The target, an adenosylcobinamide amidohydrolase from Oceanospirillum: MRLHPARQRLTDFASVVHTHHHLMVYMEKPHQVLSSAVLNGGLQWVNGVLNLRVPKHTDQYEPAELTLTRYGEAHGITGTLVGMMTAASMDSYRLARRSADGIEIVVLTTAGLANARCAGDRAEYRRMVSEPEEIGTINIILLTNACLTQAALVEAVMMVTEAKATALQSAAVLSPVSGKIATGTGTDSVALVNGFGPEVKFCGKHVLFGELLAEAVVEAVSGAISWERATYGGQL

The starting design, an 83-residue minibinder: MKPFDDETLEEMLEIIAKDDDLKNLVDELSDEDGKMSEEASRELLEAVFGSEDYEIDDDDVFFFWFFFGRNGFGKLFKKYLKR

Predicted complex (target, then binder):
């Protein structure tokens, strides 16, 4: 079973390593990243983005942030790292691209469906302040050379989320909690890597940037779902 | 060597549990907390999964060491024996 033997170019400013154990996006210089990641989430200037598959732990304890930091350091990240964890197989990895007018959009995803949920389903954690496990199931990294405004970054998160839900709807993925069509999982995460190129102020469904962003996310997530189903024989 | 995953870990534990020489190797390679160096972790993986013509994947050695070796595989294995 062979993944990528070396770094592969994603864009003029970024490359990726994909192993059986992780995805690591390397940026040649710090980029602004908006994310829900467990390590350095929110709006940060970062040198890399990590999506790390973690094994089951039977008797070990370490804060997720420390694990991600140490892993990143061992793989050549000495600056700020955005770090996500996943239970999903790295064989679910999918890459999709769209470009127009000198602007490109690159989407990377890994996905598992065991924790599928419809937004609004009954939660397992019943307190308003909760500290659940931080291991993702559908993790999405999106990169663009465009310079999205801060408002546009927020709109892009909305569009990524909607496109992910569209992919799950099209595949008829069901929530085991409610039986409804799932819109994601309980532990999804997203990271948006902003660029330094042309300014983009709007990325809703009515403009081309939003259309191409959504198409790329749907393609990548649908591909990961298809792999998951083929591998587990329709258990989901 | 196949990719190291949760299934591979279970297989490794079963193989070691059946072989007194491998049990002794785990003790020899472990410190008092059951922790192993990356080099010790490679030696153990080679002893368990190595065939005459196999080369152990460096990424899998690192993964095993990072999540298990440095965190006390020797103690994890002793718990497995008592299950």
């Amino acid at each position: 079973m062979r993944l990528h033997p070396a770094r592969q170019r994603l864009t003029d400013f970024a490359s990726v390593v994909h192993t059986h154990h992780h995805l690591m996006v390397y940026m040649e210089k710090p980029h602004q990243v908006l994310s829900s990641a467990v390590l350095n989430g929110g709006l940060q200037w970062v040198n890399g983005v990590l999506n790390l598959r973690v094994p089951k732990h039977t008797d070990q304890y370490e804060p997720a942030e420390l694990t991600l930091t140490r892993y990143g350091e061992a793989h050549g990240i000495t600056g700020t790292l955005v770090g996500m964890m996943t239970a999903a197989s790295m064989d679910s990895y999918r890459l999709a691209r769209r470009s127009a007018d000198g602007i490109e959009i690159v989407v990377l995803t890994t996905a598992g469906l065991a924790n599928a949920r419809c937004a609004g389903d009954r939660a397992e954690y019943r307190r308003m302040v909760s500290e659940p496990e931080e291991i993702g199931t559908i993790n999405i990294i999106l990169l663009t050379n465009a310079c999205l405004t801060q408002a546009a970054l927020v709109e892009a998160v909305m569009m990524v989320t909607e496109a992910k839900a569209t992919a799950l709807q099209s595949a008829a993925v069901l929530s085991p909690v409610s039986g409804k069509i799932a819109t994601g999982t309980g532990t999804d995460s997203v990271a948006l890597v902003n660029g330094f190129g042309p300014e983009v102020k709007f990325c809703g469904k009515h403009v081309l940037f939003g259309e191409l962003l959504a198409e790329a996310v749907v393609e990548a997530v649908s591909g990961a779902i298809s792999w998951e189903r083929a591998t587990y024989g329709g258990q989901l | 060597m196949k990719p190291f995953d949760d299934e591979t870990l279970e297989e490794m534990l079963e193989i070691i549990a059946k072989d007194d020489d491998l049990k002794n190797l785990v003790d020899e390679l472990s410190d008092e907390d059951g922790k192993m160096s990356e080099e010790a972790s490679r030696e153990l993986l080679e002893a368990v999964f190595g065939s005459e013509d196999y080369e152990i994947d460096d990424d899998d050695v690192f993964f095993f060491w990072f999540f298990f070796g440095r965190n006390g595989f020797g103690k994890l294995f002793k718990k497995y024996l008592k299950r």

The site comprised a target loop carrying H20 and H21, a stretch of strand and loop from L52 to E62, and a helix face from T67 to H75. The binder met it mainly with its fourth helix, where F62 and F66 lay against the target helix and F63, F67 and F68 gathered around target P55. Near the binder's N terminus, P3 rested on target H20 and D6 held target K56. All structures and outcomes here came from a structure prediction model, and real binding may differ.

The first mutant was D59H. Binder D59, on the fourth helix, only grazed target T19 and H21. Predicted binding was essentially unchanged. The histidine leaned on target L3, but that contact apparently added little, and the starting design remained the incumbent, the best design so far and the basis for the next mutant.

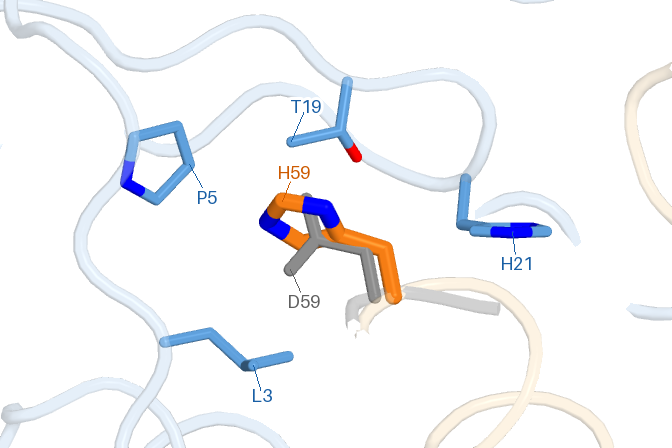
Binder edit D59H beside target L3, P5, T19 and H21, with the old side chain in gray, the new one in orange and target residues in blue. Dashes in these pictures mark polar contacts in a single prediction; only those that persist from model to model count as bonds in the text.

Next came D6P/F67Y. Binder D6, in the first helix, lay against target K56 and hydrogen bonded to its backbone, while F67 nestled among target L52, V54, P55 and T67. The pair was predicted to impair binding. The proline touched target R53 but gave up the K56 bond. The tyrosine bonded to the backbone of target R53 and kept P55 and T67, but lost L52 and V54. Either the missing bond or a hydroxyl in a largely nonpolar patch could have been responsible.

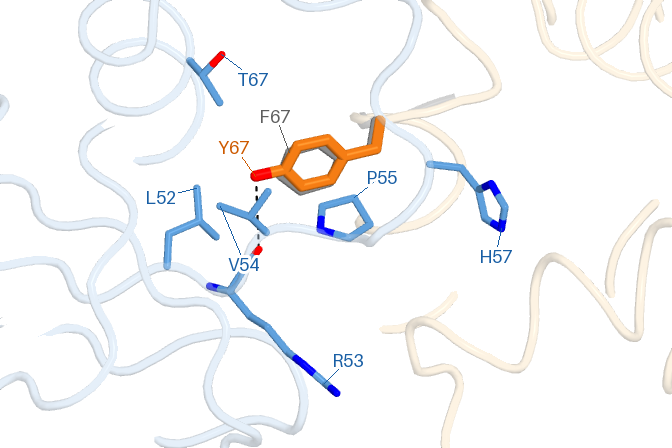
Binder edit F67Y with target L52, R53, V54, P55, H57 and T67.

D6E/F67R changed the same two residues, the aspartate holding target K56 and the ring in the patch around target V54 and P55. This mutant was expected to be a far weaker binder. The model could not place it on the target with confidence, so there were no new contacts to read. Putting a charge where a hydrophobic ring had been seemed the likelier cause, though the longer acid at position 6 may have contributed.

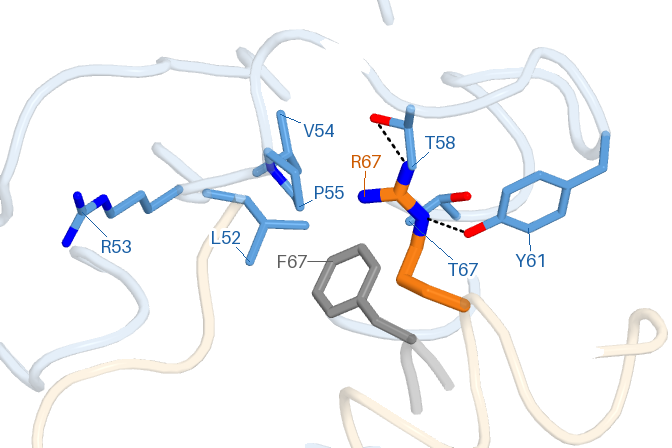
Binder edit F67R with target L52, R53, V54, P55, T58, Y61 and T67.

R70I replaced a fourth-helix arginine with mixed surroundings: it formed a salt bridge with target E62 but also sat near the positive charge of the target's own R70. The edit was predicted to destabilize the complex. Isoleucine found no lasting partner, and binder F67 slipped off target L52. The salt bridge was probably worth more than relief from the charge repulsion.

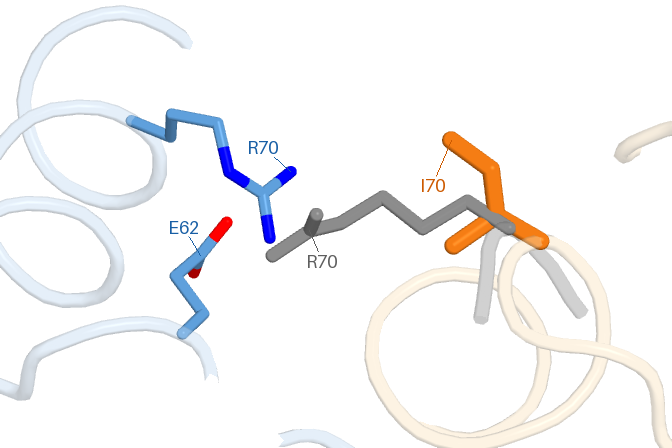
Binder edit R70I with target E62 and the target's R70.

D59E/N71R altered two lightly engaged residues of the fourth helix. Binder D59 brushed target T19 and H21, and N71 just reached target Q60. Together the edits were predicted to improve binding, and this mutant became the incumbent. R71 lay along target Q60 and E62, formed a salt bridge with E62 and hydrogen bonded to target T67. E59 made only glancing contact with target L3, H21 and H75. The contacts suggested that arginine's reach and charge mattered most, but neither edit was tested alone.

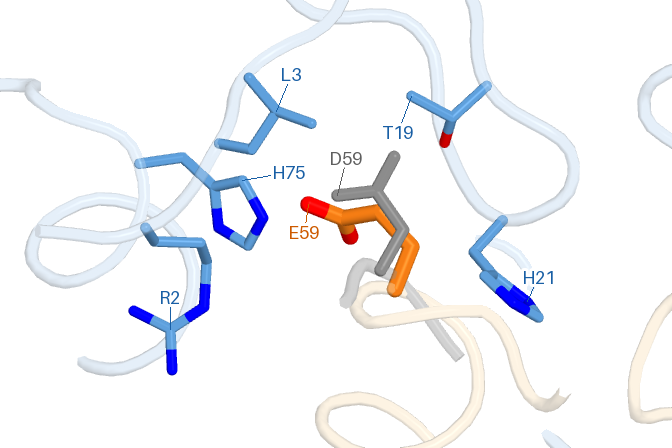
Binder edit D59E with target R2, L3, T19, H21 and H75.

F63Y added a hydroxyl to the binder ring that sat against target H21 and P55. The mutant was expected to be a stronger binder, and the edit was carried forward with D59E/N71R. Tyrosine kept both contacts and hydrogen bonded to the backbone of target R53, while the backbone of binder F4 gained a bond to target H21. The likely advantage was that the hydroxyl satisfied a polar backbone group without costing the ring its packing.

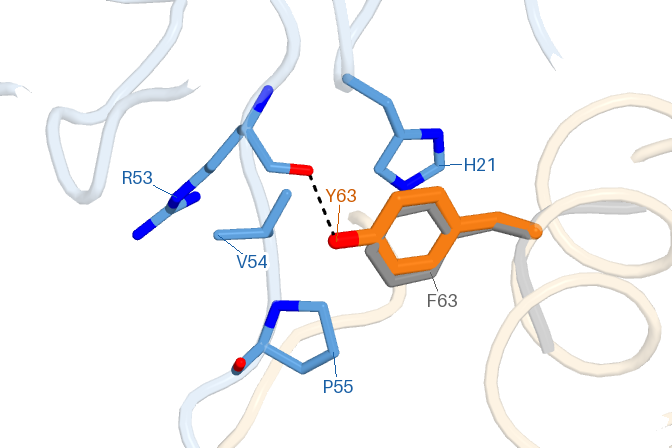
Binder edit F63Y with target H21, R53, V54 and P55.

E59A/F68L trimmed two side chains. In the incumbent's model, binder E59 now hydrogen bonded to target Y71, and F68 rested on target P55. The combination was predicted to destabilize the complex. Alanine only skimmed target L3 and H21, and leucine left P55 for faint contact with target H57 and T58. Each smaller residue gave up an interaction, so either or both could explain the result.

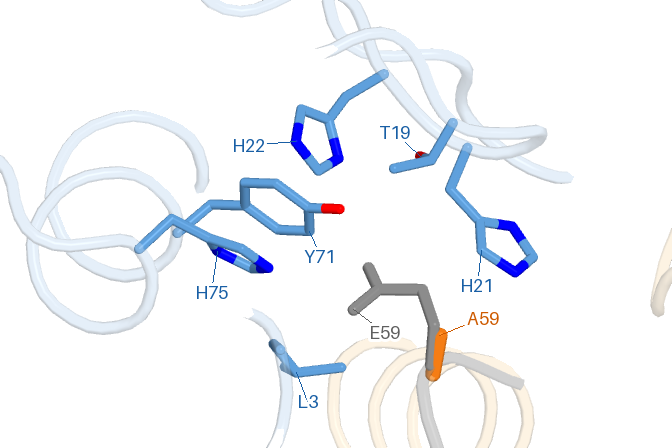
Binder edit E59A with target L3, T19, H21, H22, Y71 and H75.

Y63A was made at the tyrosine that touched target H21 and P55 and bonded to the R53 backbone. This single edit was predicted to impair binding severely. Alanine retained only the P55 contact, and the binder settled in a different pose. The ring therefore seemed to help set the binder's orientation by spanning two separate segments of the target.

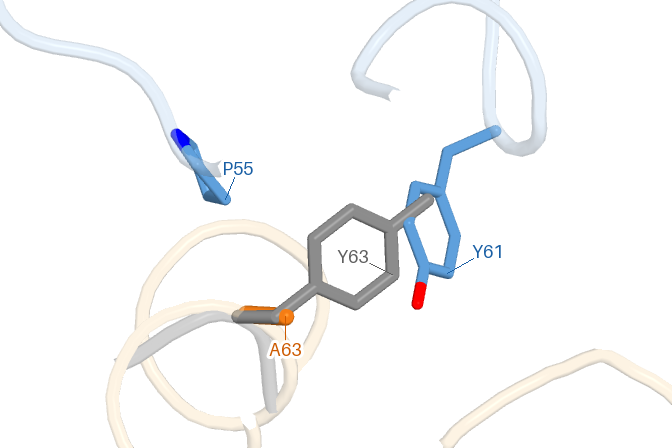
Binder edit Y63A with target P55 and Y61, the old binder overlaid on the new pose.

In E10R/R70K, the first-helix glutamate had scarcely reached target H57, and the arginine had been paired with target E62. The mutant was expected to be a weaker binder than the incumbent. R10 found no stable contact, and K70 lost the salt bridge while staying near target R70. The bond from binder F4 to target H21 also disappeared. Positive charge alone may not suffice at position 70, since lysine lacks arginine's reach and broad hydrogen bonding group, although the charge reversal at position 10 could also have hurt.

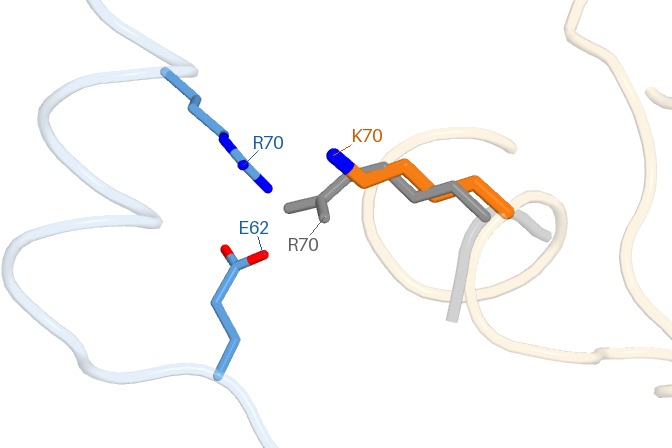
Binder edit R70K with target E62 and the target's R70.

F67K changed only the ring seated among target L52, V54, P55 and T67. It was predicted to destabilize the complex greatly, and no reliable binding pose emerged. With no second edit involved, it supported the reading of D6E/F67R: this patch probably could not repay the cost of taking a charged group out of water.

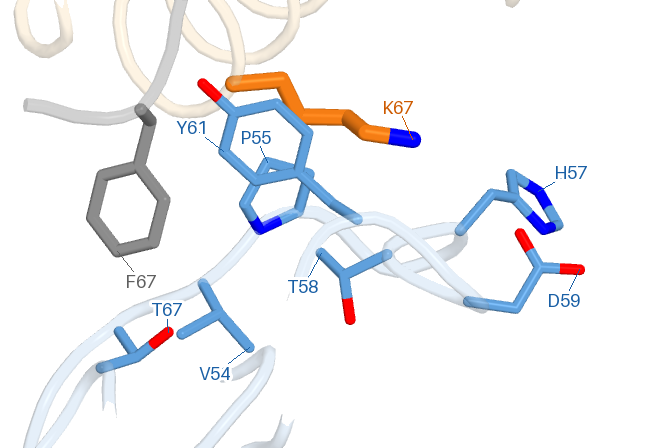
Binder edit F67K with target V54, P55, H57, T58, D59, Y61 and T67.

Y63F/R70N edited the tyrosine bonded to the backbone of target R53 and the arginine bridged to target E62. A much weaker binder was expected. Phenylalanine still met target H21 and P55 but could not make the hydrogen bond, asparagine held nothing steadily, and binder F4 lost its bond to target H21. Single edits had already favored tyrosine at 63 and arginine at 70, so the two losses plausibly added up.

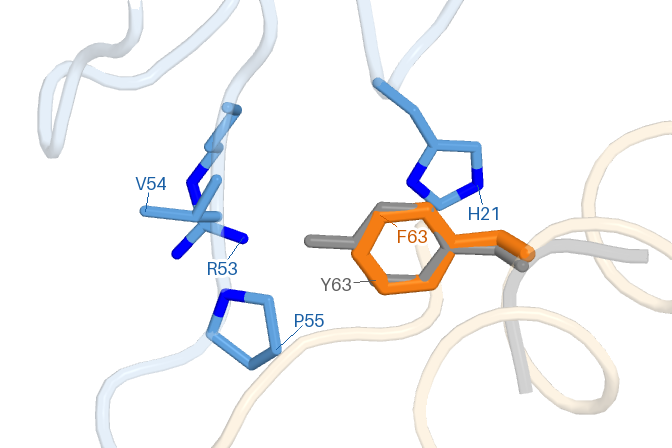
Binder edit Y63F with target H21, R53, V54 and P55.

D5Y/F68Y introduced two tyrosines. Binder D5, in the N-terminal loop, had only a marginal contact with target R53, and F68 lay on target P55. The pair was predicted to stabilize the complex, and both edits joined the incumbent. Y5 stretched across target R53, V54 and P55 and hydrogen bonded to the V54 backbone, while Y68 simply kept P55. Binder Y63 gained packing against target R53, and F67 let go of target L52. The new contacts made position 5 the likelier source of the gain, though the edits were not separated.

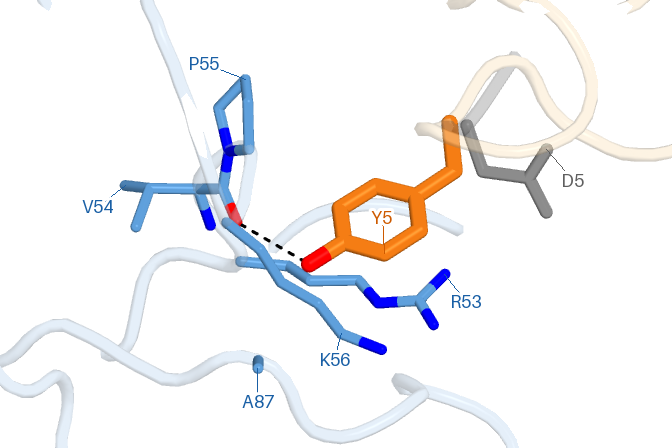
Binder edit D5Y with target R53, V54, P55, K56 and A87.

F62Q/Y63H made two neighboring binder residues more polar. F62 had been packed against target R2, Y71, A74 and H75, and Y63 against target H21, R53 and P55. The edits were predicted to impair binding substantially. Glutamine barely reached target Y71 and H75, and histidine engaged only target H21, through packing and a hydrogen bond. Binder Y5 lost its hold on target V54, although F67 regained target L52. The new bond apparently could not replace the broad surface of the two original rings.

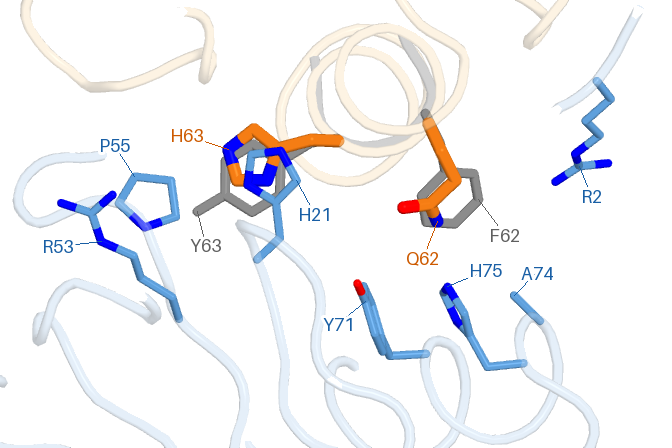
Binder edits F62Q/Y63H with target R2, H21, R53, P55, Y71, A74 and H75.

D6S/Y63L changed two residues that bonded to the target backbone, D6 at target K56 and Y63 at target R53. This mutant was expected to be a far weaker binder. Serine only brushed target P55 and K56, leucine kept just target H21, and the pose shifted. Binder Y5 came away from target V54 and P55. The backbones of binder Y68 and G72 gained bonds to target Q60, and F67 touched target L52 again, evidently without compensating. Hydrophobicity alone seemed insufficient at position 63, though the serine may have shared the blame.

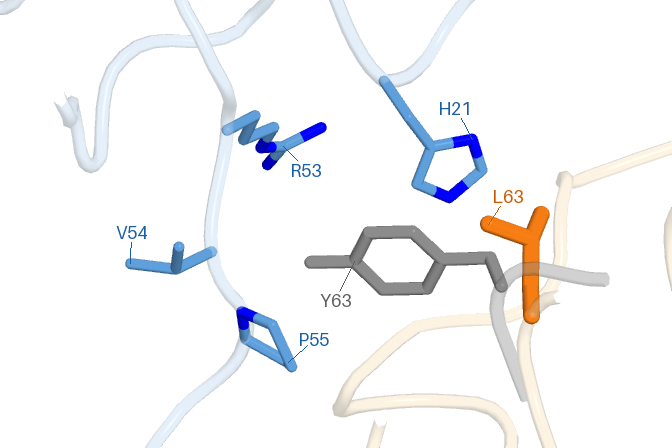
Binder edit Y63L with target H21, R53, V54 and P55.

F4V/Y63F altered binder F4, whose backbone bonded to target H21, along with the tyrosine spanning target H21, R53 and P55. The pair was predicted to destabilize the complex. Valine made no lasting contact, phenylalanine lost target R53, and binder Y5 released target V54 and P55, while binder P3 and D60 picked up target H21. Y5 had loosened in each of the last three mutants, hinting that Y63 helped seat it, though each carried a second edit.

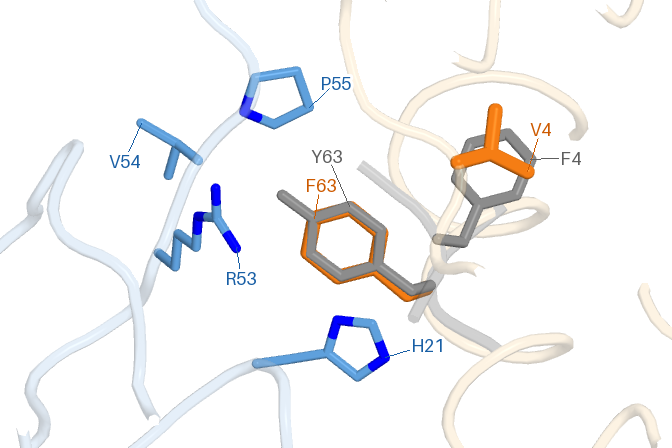
Binder edits F4V/Y63F with target H21, R53, V54 and P55.

The best design overall was D5Y/D59E/F63Y/F68Y/N71R: MKPFYDETLEEMLEIIAKDDDLKNLVDELSDEDGKMSEEASRELLEAVFGSEDYEIDDEDVFYFWFFYGRRGFGKLFKKYLKR

It was expected to be a far stronger binder than the starting design, and its interface was predicted with confidence. In this model binder E59 hydrogen bonded to target T19, H20 and H21, although its partners had varied along the way.

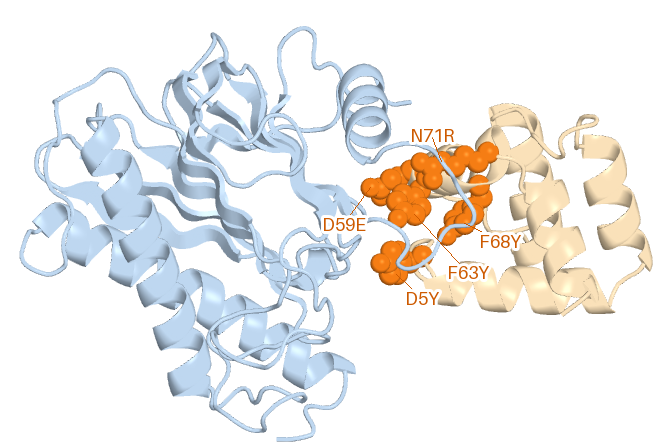
The whole final complex, with the target in pale blue, the binder in pale orange and side chains that differ from the start as orange spheres.

Overall, the predictions favored an aromatic binder face bordered by polar contacts. The clearest preferences were tyrosine at 63, packing on target H21 and P55 while bonding to the R53 backbone, phenylalanine at 67 against target V54, P55 and T67, and arginine at 70 facing target E62. F62 and F66 covered the target helix, though F66 was never varied. Paired edits gave less direct support to a second arginine at 71, tyrosine at 5 and aspartate at 6 along the target backbone, glutamate at 59, and an aromatic ring at 68. The predictions disfavored positive charge at 67, smaller side chains in place of the central rings, and edits that gave up the salt bridge to target E62 or the bond to the backbone of target R53.